Biochemist: A phenylalanine on a strand of this Escherichia coli glycosyltransferase offers a binder both its ring and its backbone. The target sequence is: FKNNPSELTIFYPAVPRVFKNYELIISAARKLKEQSNIKFLLTISGTENAYAKYIISLAEGLDNVHFLGYLDKEKINHCYNISDIVCFPSRLETWGLPLSEAKERGKWVLASDFPFTRETLGSYEKKAFFDSNNDDMLVKLIIDFKKGNLKKDISDANFIYRNENVLVGFDELVNFITEEH

The starting nanobody is: QVQLQESGGGLVQAGGSLRLSCATSTHTFSSATMAWFRQAPGKEREFVAVLSGIFGTTDYANSVKNRFTISRDNAKNTVYLQMNSLKPEDTAVYYCAATRFAGNPRSEEEYDNWGQGTQVTVSS

Predicted complex (target, then binder):
Amino acid sequence: FKNNPSELTIFYPAVPRVFKNYELIISAARKLKEQSNIKFLLTISGTENAYAKYIISLAEGLDNVHFLGYLDKEKINHCYNISDIVCFPSRLETWGLPLSEAKERGKWVLASDFPFTRETLGSYEKKAFFDSNNDDMLVKLIIDFKKGNLKKDISDANFIYRNENVLVGFDELVNFITEEH
Amino acid sequence: QVQLQESGGGLVQAGGSLRLSCATSTHTFSSATMAWFRQAPGKEREFVAVLSGIFGTTDYANSVKNRFTISRDNAKNTVYLQMNSLKPEDTAVYYCAATRFAGNPRSEEEYDNWGQGTQVTVSS
């Protein structure tokens, strides 16, 4: 199904907002640019807002990052299917639907380490966490995955999952209350 | 830095066929959107064909539709332009280009990596 089966494809489906932390992905991609066959798929075009334009400028000179823009449902499904890893460096989410979708599709998930991300992933085994400010940690997880060194998390820890709109921070709570649902 | 190298140009009689190749040094080639443009003497460079790496979709200029086919071989990191039923008006320098942006962009401003070009001359 993949165009090149030796390629490692990392997908991050998010609208470009500051708390989505695209900077961490760009920094990791730059540290990985000498690694053959590692690529990043990002749902940014650069025309969405000032933050998106800034992220495009940060990616100058990188040929291992691909900018997909807005994707309809069919194209989102395609990107999930061709991806090996779904990456979530976000510091806040209104809902963990992308995490839930990655889990349902059996994808390896590399997520920023917050109570929200741990709760959404729960006992799902194909997961690993990184500090949202630590691009070296994300790079290490990606390299470990490529080498076959990333082990399934067989923890039996369970999180109570009672609502599709799980809030994990003050800014997210304010947005949820005022305008975003 | 992506390096693009065109080859396969030359002289061909009208009605004939020619296949252009564009080799690339990037190991993320299979995901790149690749295009061909051409520039006839005294004219501006114009879009010919595009192939999206991520979505596998293609688009063609009306003047070459059904005569030209863009394709690629990921094992060789090479994109091709098969040109059939060639006409004298197809005479131009043909350029390979690449972009990290998805979709099938038709404007040359959307492409950030270019080859040096290869001459195609179609004689009557």

Numbering each chain sequentially, without an antibody scheme, how do they meet?

Structural biologist: Every structure and binding outcome here is computed rather than measured. That phenylalanine is target F67, and the binder's CDR3 loop forms backbone hydrogen bonds with it through R100 and A102. In CDR2, I54 and F55 sit near target H78, while CDR1 reaches target E7, K39 and D63. Each trial is compared with the incumbent, the best design so far.

Biochemist: What happens with F55Q in CDR2 and R100L in CDR3?

Structural biologist: Predicted affinity decreases sharply, so the starting design stays. Glutamine replaces a ring nestled against target L71, K75, H78 and C79, and leucine cannot make arginine's side-chain hydrogen bonds to the backbone of target A59 and L62. The variant has no reliable placement, and this pair alone cannot apportion the blame.

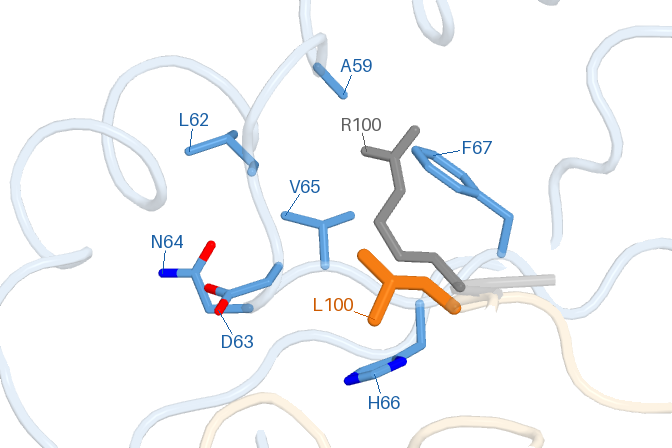
R100L is overlaid on the starting pose, with the old side chain gray, the new one orange, and target residues including A59, L62 and F67 blue. The close-ups each come from a single predicted structure, whose polar contacts are dashed; the text goes by what most predictions agree on, which may be fewer bonds.

Biochemist: And F55Q alone?

Structural biologist: It is expected to hurt badly. Even with R100 intact, the model cannot settle on a binding position. I infer that the flexible, polar amide is a poor substitute for a flat, hydrophobic ring against target L71 and the neighboring helix.

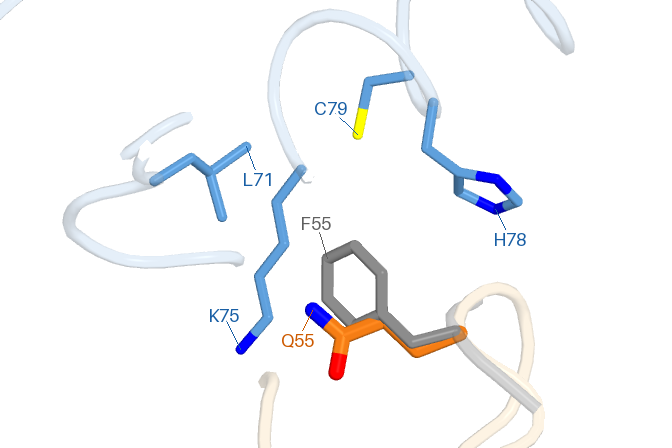
F55Q is overlaid on the starting pose beside target L71, K75, H78 and C79.

Biochemist: What about R100T with D112R, both in CDR3?

Structural biologist: Predicted affinity increases, and this becomes the incumbent. T100 gives up arginine's bonds to target A59 and L62, but rests against D63 and H66 and keeps the backbone bond to F67. Binder D112 has no steady contact, whereas R112 grazes target A59. Binder H27 also gains a hydrogen bond to target N37's backbone. Either substitution could account for the improvement.

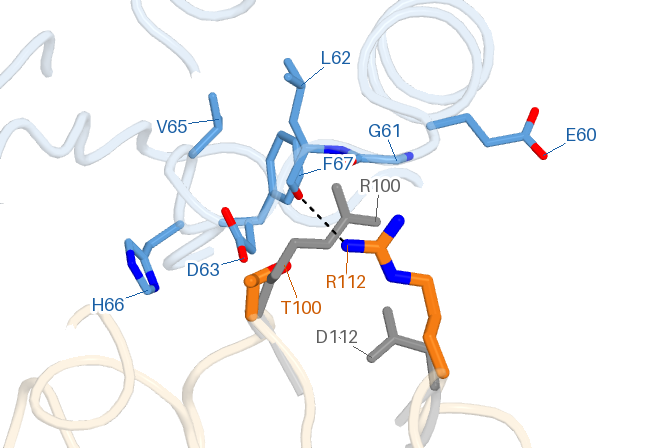
R100T and D112R appear with target D63, H66 and F67.

Biochemist: Staying in CDR3, how do T100W and A102V fare?

Structural biologist: By the model, that design is far less likely to bind. In the incumbent, both positions hydrogen-bond to target F67's backbone; the variant has no dependable pose. A bulky indole or a branched valine might disturb that close pairing.

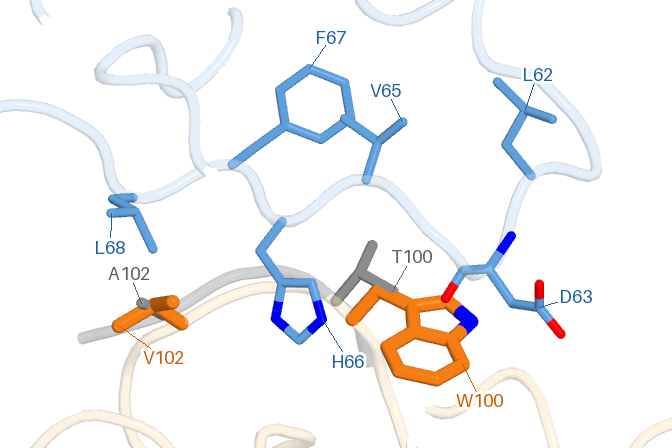
T100W and A102V are shown near target H66, F67 and L68.

Biochemist: And T100S with A102L?

Structural biologist: Together they are expected to hurt. Both backbone bonds to target F67 survive, and L102 touches L68 as alanine does. Serine, lacking threonine's methyl group, loses the packing against target D63, though it bonds to V65's backbone. Elsewhere, binder H27 loses its bond to target N37, and binder I54 leaves target L68.

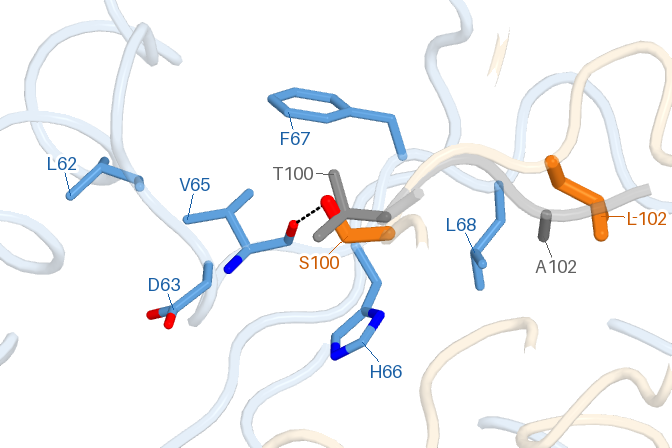
T100S and A102L are drawn with target D63, V65, F67 and L68.

Biochemist: In CDR2, what do I54Y and F55L do?

Structural biologist: They greatly decrease predicted affinity. The incumbent's I54 lies against target L68 and bonds through its backbone to H78. Tyrosine adds bulk there, while leucine removes the ring next door. Either could matter, but the new contacts are too uncertain to read.

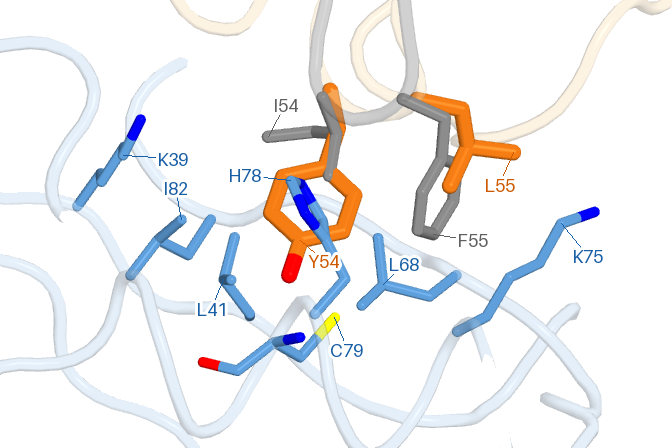
I54Y and F55L are overlaid on the incumbent's pose near target L68, K75 and H78.

Biochemist: How about I54P and F55I?

Structural biologist: Binding becomes much less likely, by the model, which finds no convincing arrangement. Proline restricts the backbone and removes its amide hydrogen, possibly upsetting the bond to target H78. Isoleucine is hydrophobic, but may not cover the helix as phenylalanine does.

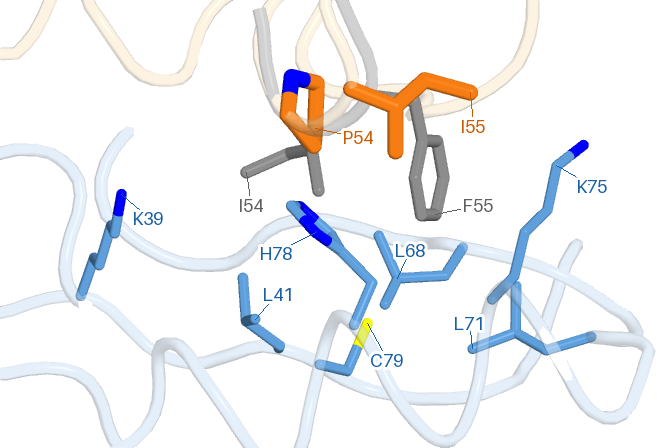
I54P and F55I are superimposed on the incumbent's pose beside target L68, L71 and H78.

Biochemist: What comes of F55W in CDR2 with A102V in CDR3?

Structural biologist: A large drop in predicted affinity, with no trustworthy pose. Tryptophan may be too big for the space by target K75 and H78, or valine may fit poorly beside F67 and L68. Neither appears alone, so the cause stays open.

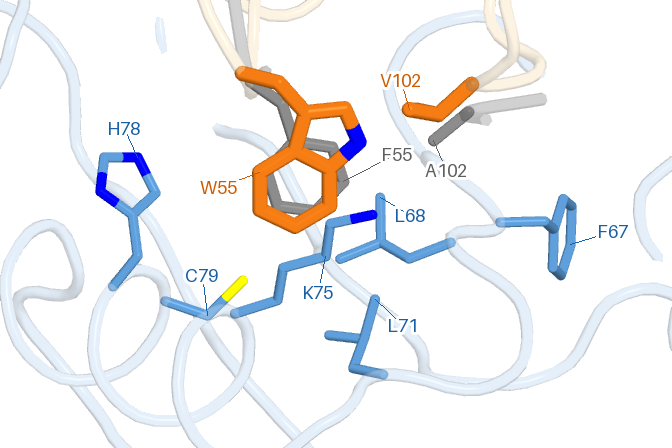
F55W and A102V appear with target F67, L68, K75 and H78.

Biochemist: And I54S with A102Y, in those same loops?

Structural biologist: That pair is expected to hurt severely. Both original side chains touch target L68. Serine would take away hydrophobic surface and tyrosine could crowd the spot, although without a credible pose this is conjecture.

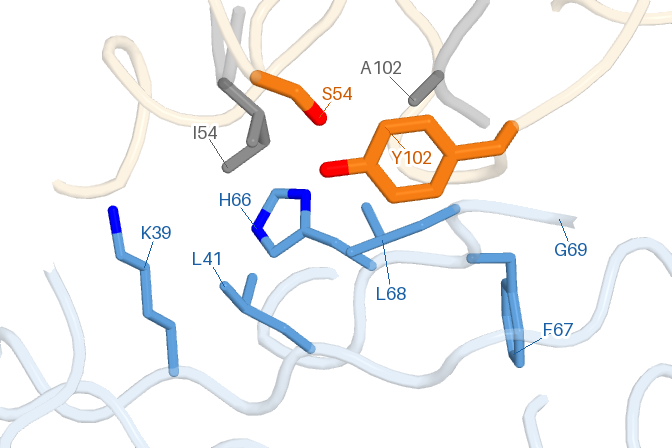
I54S and A102Y are overlaid on the incumbent's pose near target L41, F67 and L68.

Biochemist: What does A102L do by itself?

Structural biologist: Predicted affinity is about unchanged, so alanine stays. Leucine keeps the bond to target F67 and the contact with L68, while binder I54 loses L68 and binder S31 loses target H66. Since leucine is tolerated, the earlier decline with T100S and A102L probably reflects serine, or the combination.

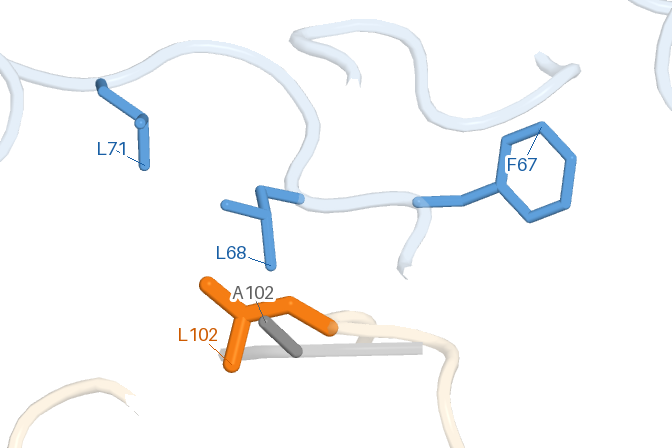
A102L is shown beside target F67, L68 and L71.

Biochemist: Over in CDR1, what about T26Q?

Structural biologist: It is expected to make little difference, and is not kept. T26 only brushes target D63 in the incumbent, and glutamine finds no steady partner. Binder H27 loses its contacts with target N37, suggesting that those are dispensable.

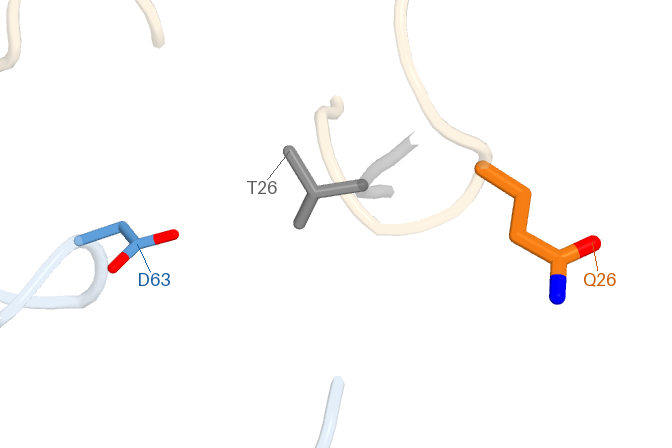
T26Q is drawn with target D63.

Biochemist: And S30R with S31N, further along CDR1?

Structural biologist: Predicted affinity decreases. S30 hydrogen-bonds to target E7, whereas R30 merely skims N4, S6 and E7. N31 picks up a bond to E7 but loses serine's bond to target K39 and its packing against K39 and H66. Binder V2 and H27 shed contacts too, so the new bond may not repay the losses.

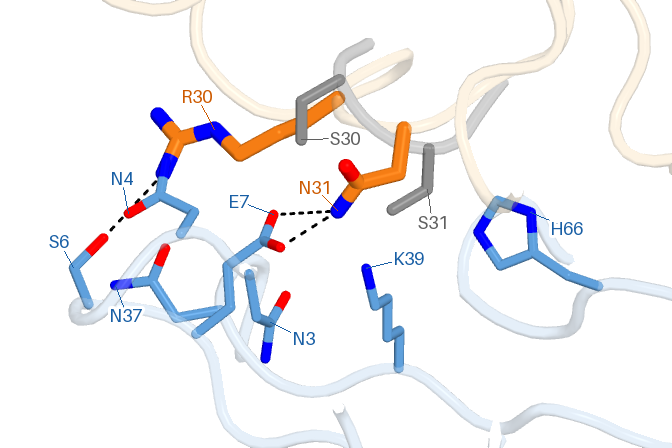
S30R and S31N appear near target N4, E7, K39 and H66.

Biochemist: How does F101W in CDR3 fare?

Structural biologist: The model makes it far less likely to bind. F101 lies against target I56 and F67, while tryptophan retains only F67. Binder T100 gains a backbone bond to target H66, but binder V2, H27 and S31 lose contacts. The larger ring seems to fit this hydrophobic patch poorly and may shift the whole interface.

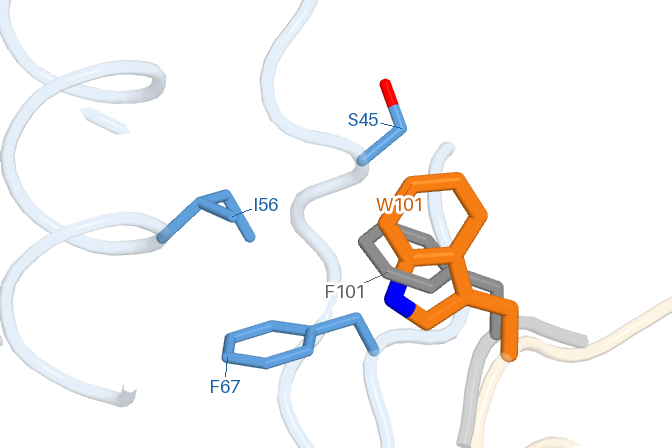
F101W is shown with target S45, I56 and F67.

Biochemist: What about I54F in CDR2 with R112F in CDR3?

Structural biologist: Predicted affinity falls steeply, and the binder's placement becomes uncertain. A ring may not fit where isoleucine meets target L68, and R112F removes a charge close to target A59. Their effects cannot be separated.

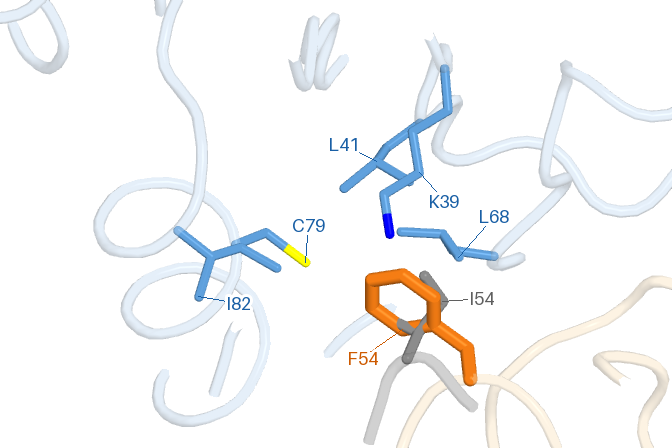
I54F is drawn among target K39, L41, L68 and I82.

Biochemist: And S31R in CDR1 with T100R in CDR3?

Structural biologist: The combination is expected to hurt. R31 trades serine's bond to target K39 for a salt bridge with E7. R100 recovers its bonds to the backbone of target A59 and L62, but loses threonine's packing against H66. These contacts look reasonable and do not readily explain the decline.

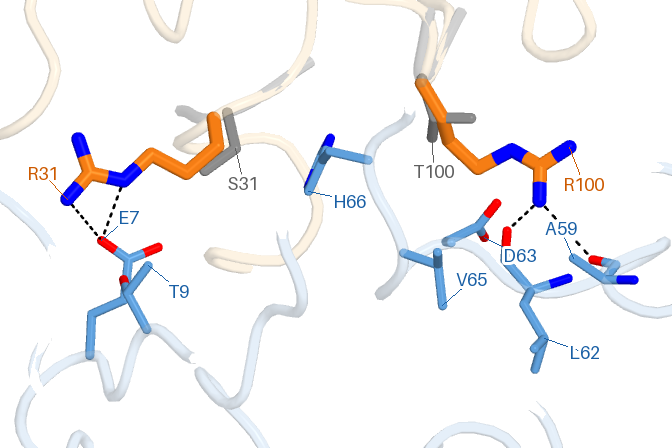
S31R and T100R appear with target E7, A59, L62 and H66.

Biochemist: What about S31R alone?

Structural biologist: It is expected to help, and joins T100 and R112 in the incumbent. Arginine gives up the hydrogen bond to target K39 but still lies along K39 and H66, forming a salt bridge with E7 and a hydrogen bond to T9. Its reach and positive charge plausibly suit that acidic partner. The previous trial differs only by T100R, so the predictions prefer threonine at 100 in this setting.

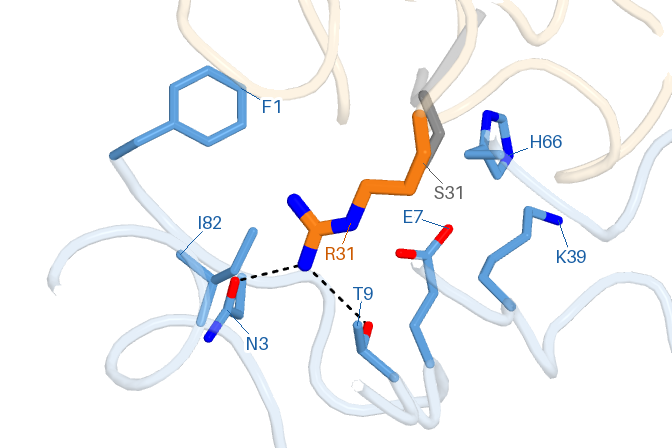
S31R is shown with target E7, T9, K39 and H66.

Biochemist: What happens with N104L and E110L in CDR3?

Structural biologist: Predicted affinity increases, and both are carried forward. Neither position touches the target steadily, before or after. Elsewhere, binder I54 now meets target H66, and binder R112 rests on target G61 and forms a salt bridge with D63. The leucines may alter how the loop sits, but the contacts do not show how, or which one matters.

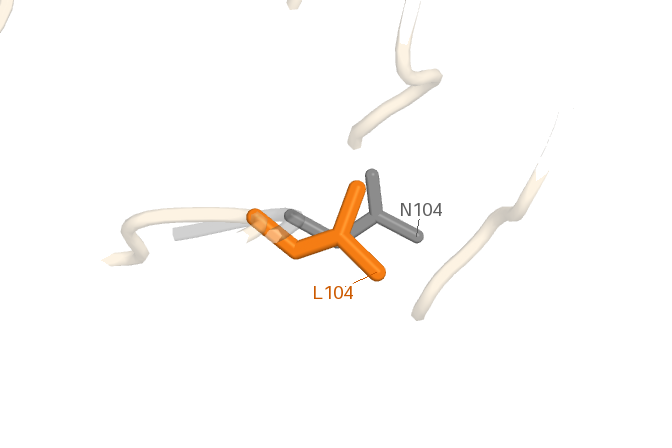
N104L is shown with no target residue close enough to draw.

Biochemist: Which design is best overall?

Structural biologist: The one carrying S31R, R100T, N104L, E110L and D112R. Its modelled interface is confident, and its predicted affinity is far above that of the start. Its sequence is: QVQLQESGGGLVQAGGSLRLSCATSTHTFSRATMAWFRQAPGKEREFVAVLSGIFGTTDYANSVKNRFTISRDNAKNTVYLQMNSLKPEDTAVYYCAATTFAGLPRSEELYRNWGQGTQVTVSS

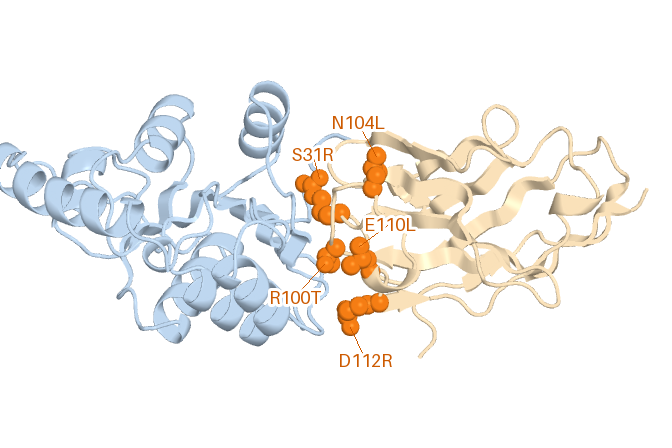
The final complex has the target in pale blue, the binder in pale orange, and side chains that differ from the start as orange spheres.

Biochemist: So what does this target want from a binder?

Structural biologist: The predictions favor a CDR3 backbone paired with target F67 through positions 100 and 102. Threonine suits 100 better than serine or arginine, and 102 accepts alanine or leucine. Phenylalanine is favored at 101, against target I56 and F67, and at 55, against the helix bearing H78. Avoid F101W and F55Q, each very costly alone. Isoleucine is the safest choice at 54, although its replacements all come paired with other substitutions.

Around that core, the predictions favor polar partners for the target's acidic residues: serine at 30 and arginine at 31 for E7, and arginine at 112 for D63, though the contribution of 112 is never isolated. Position 26 seems permissive, and leucines at 104 and 110 are favored as a pair, apparently acting indirectly.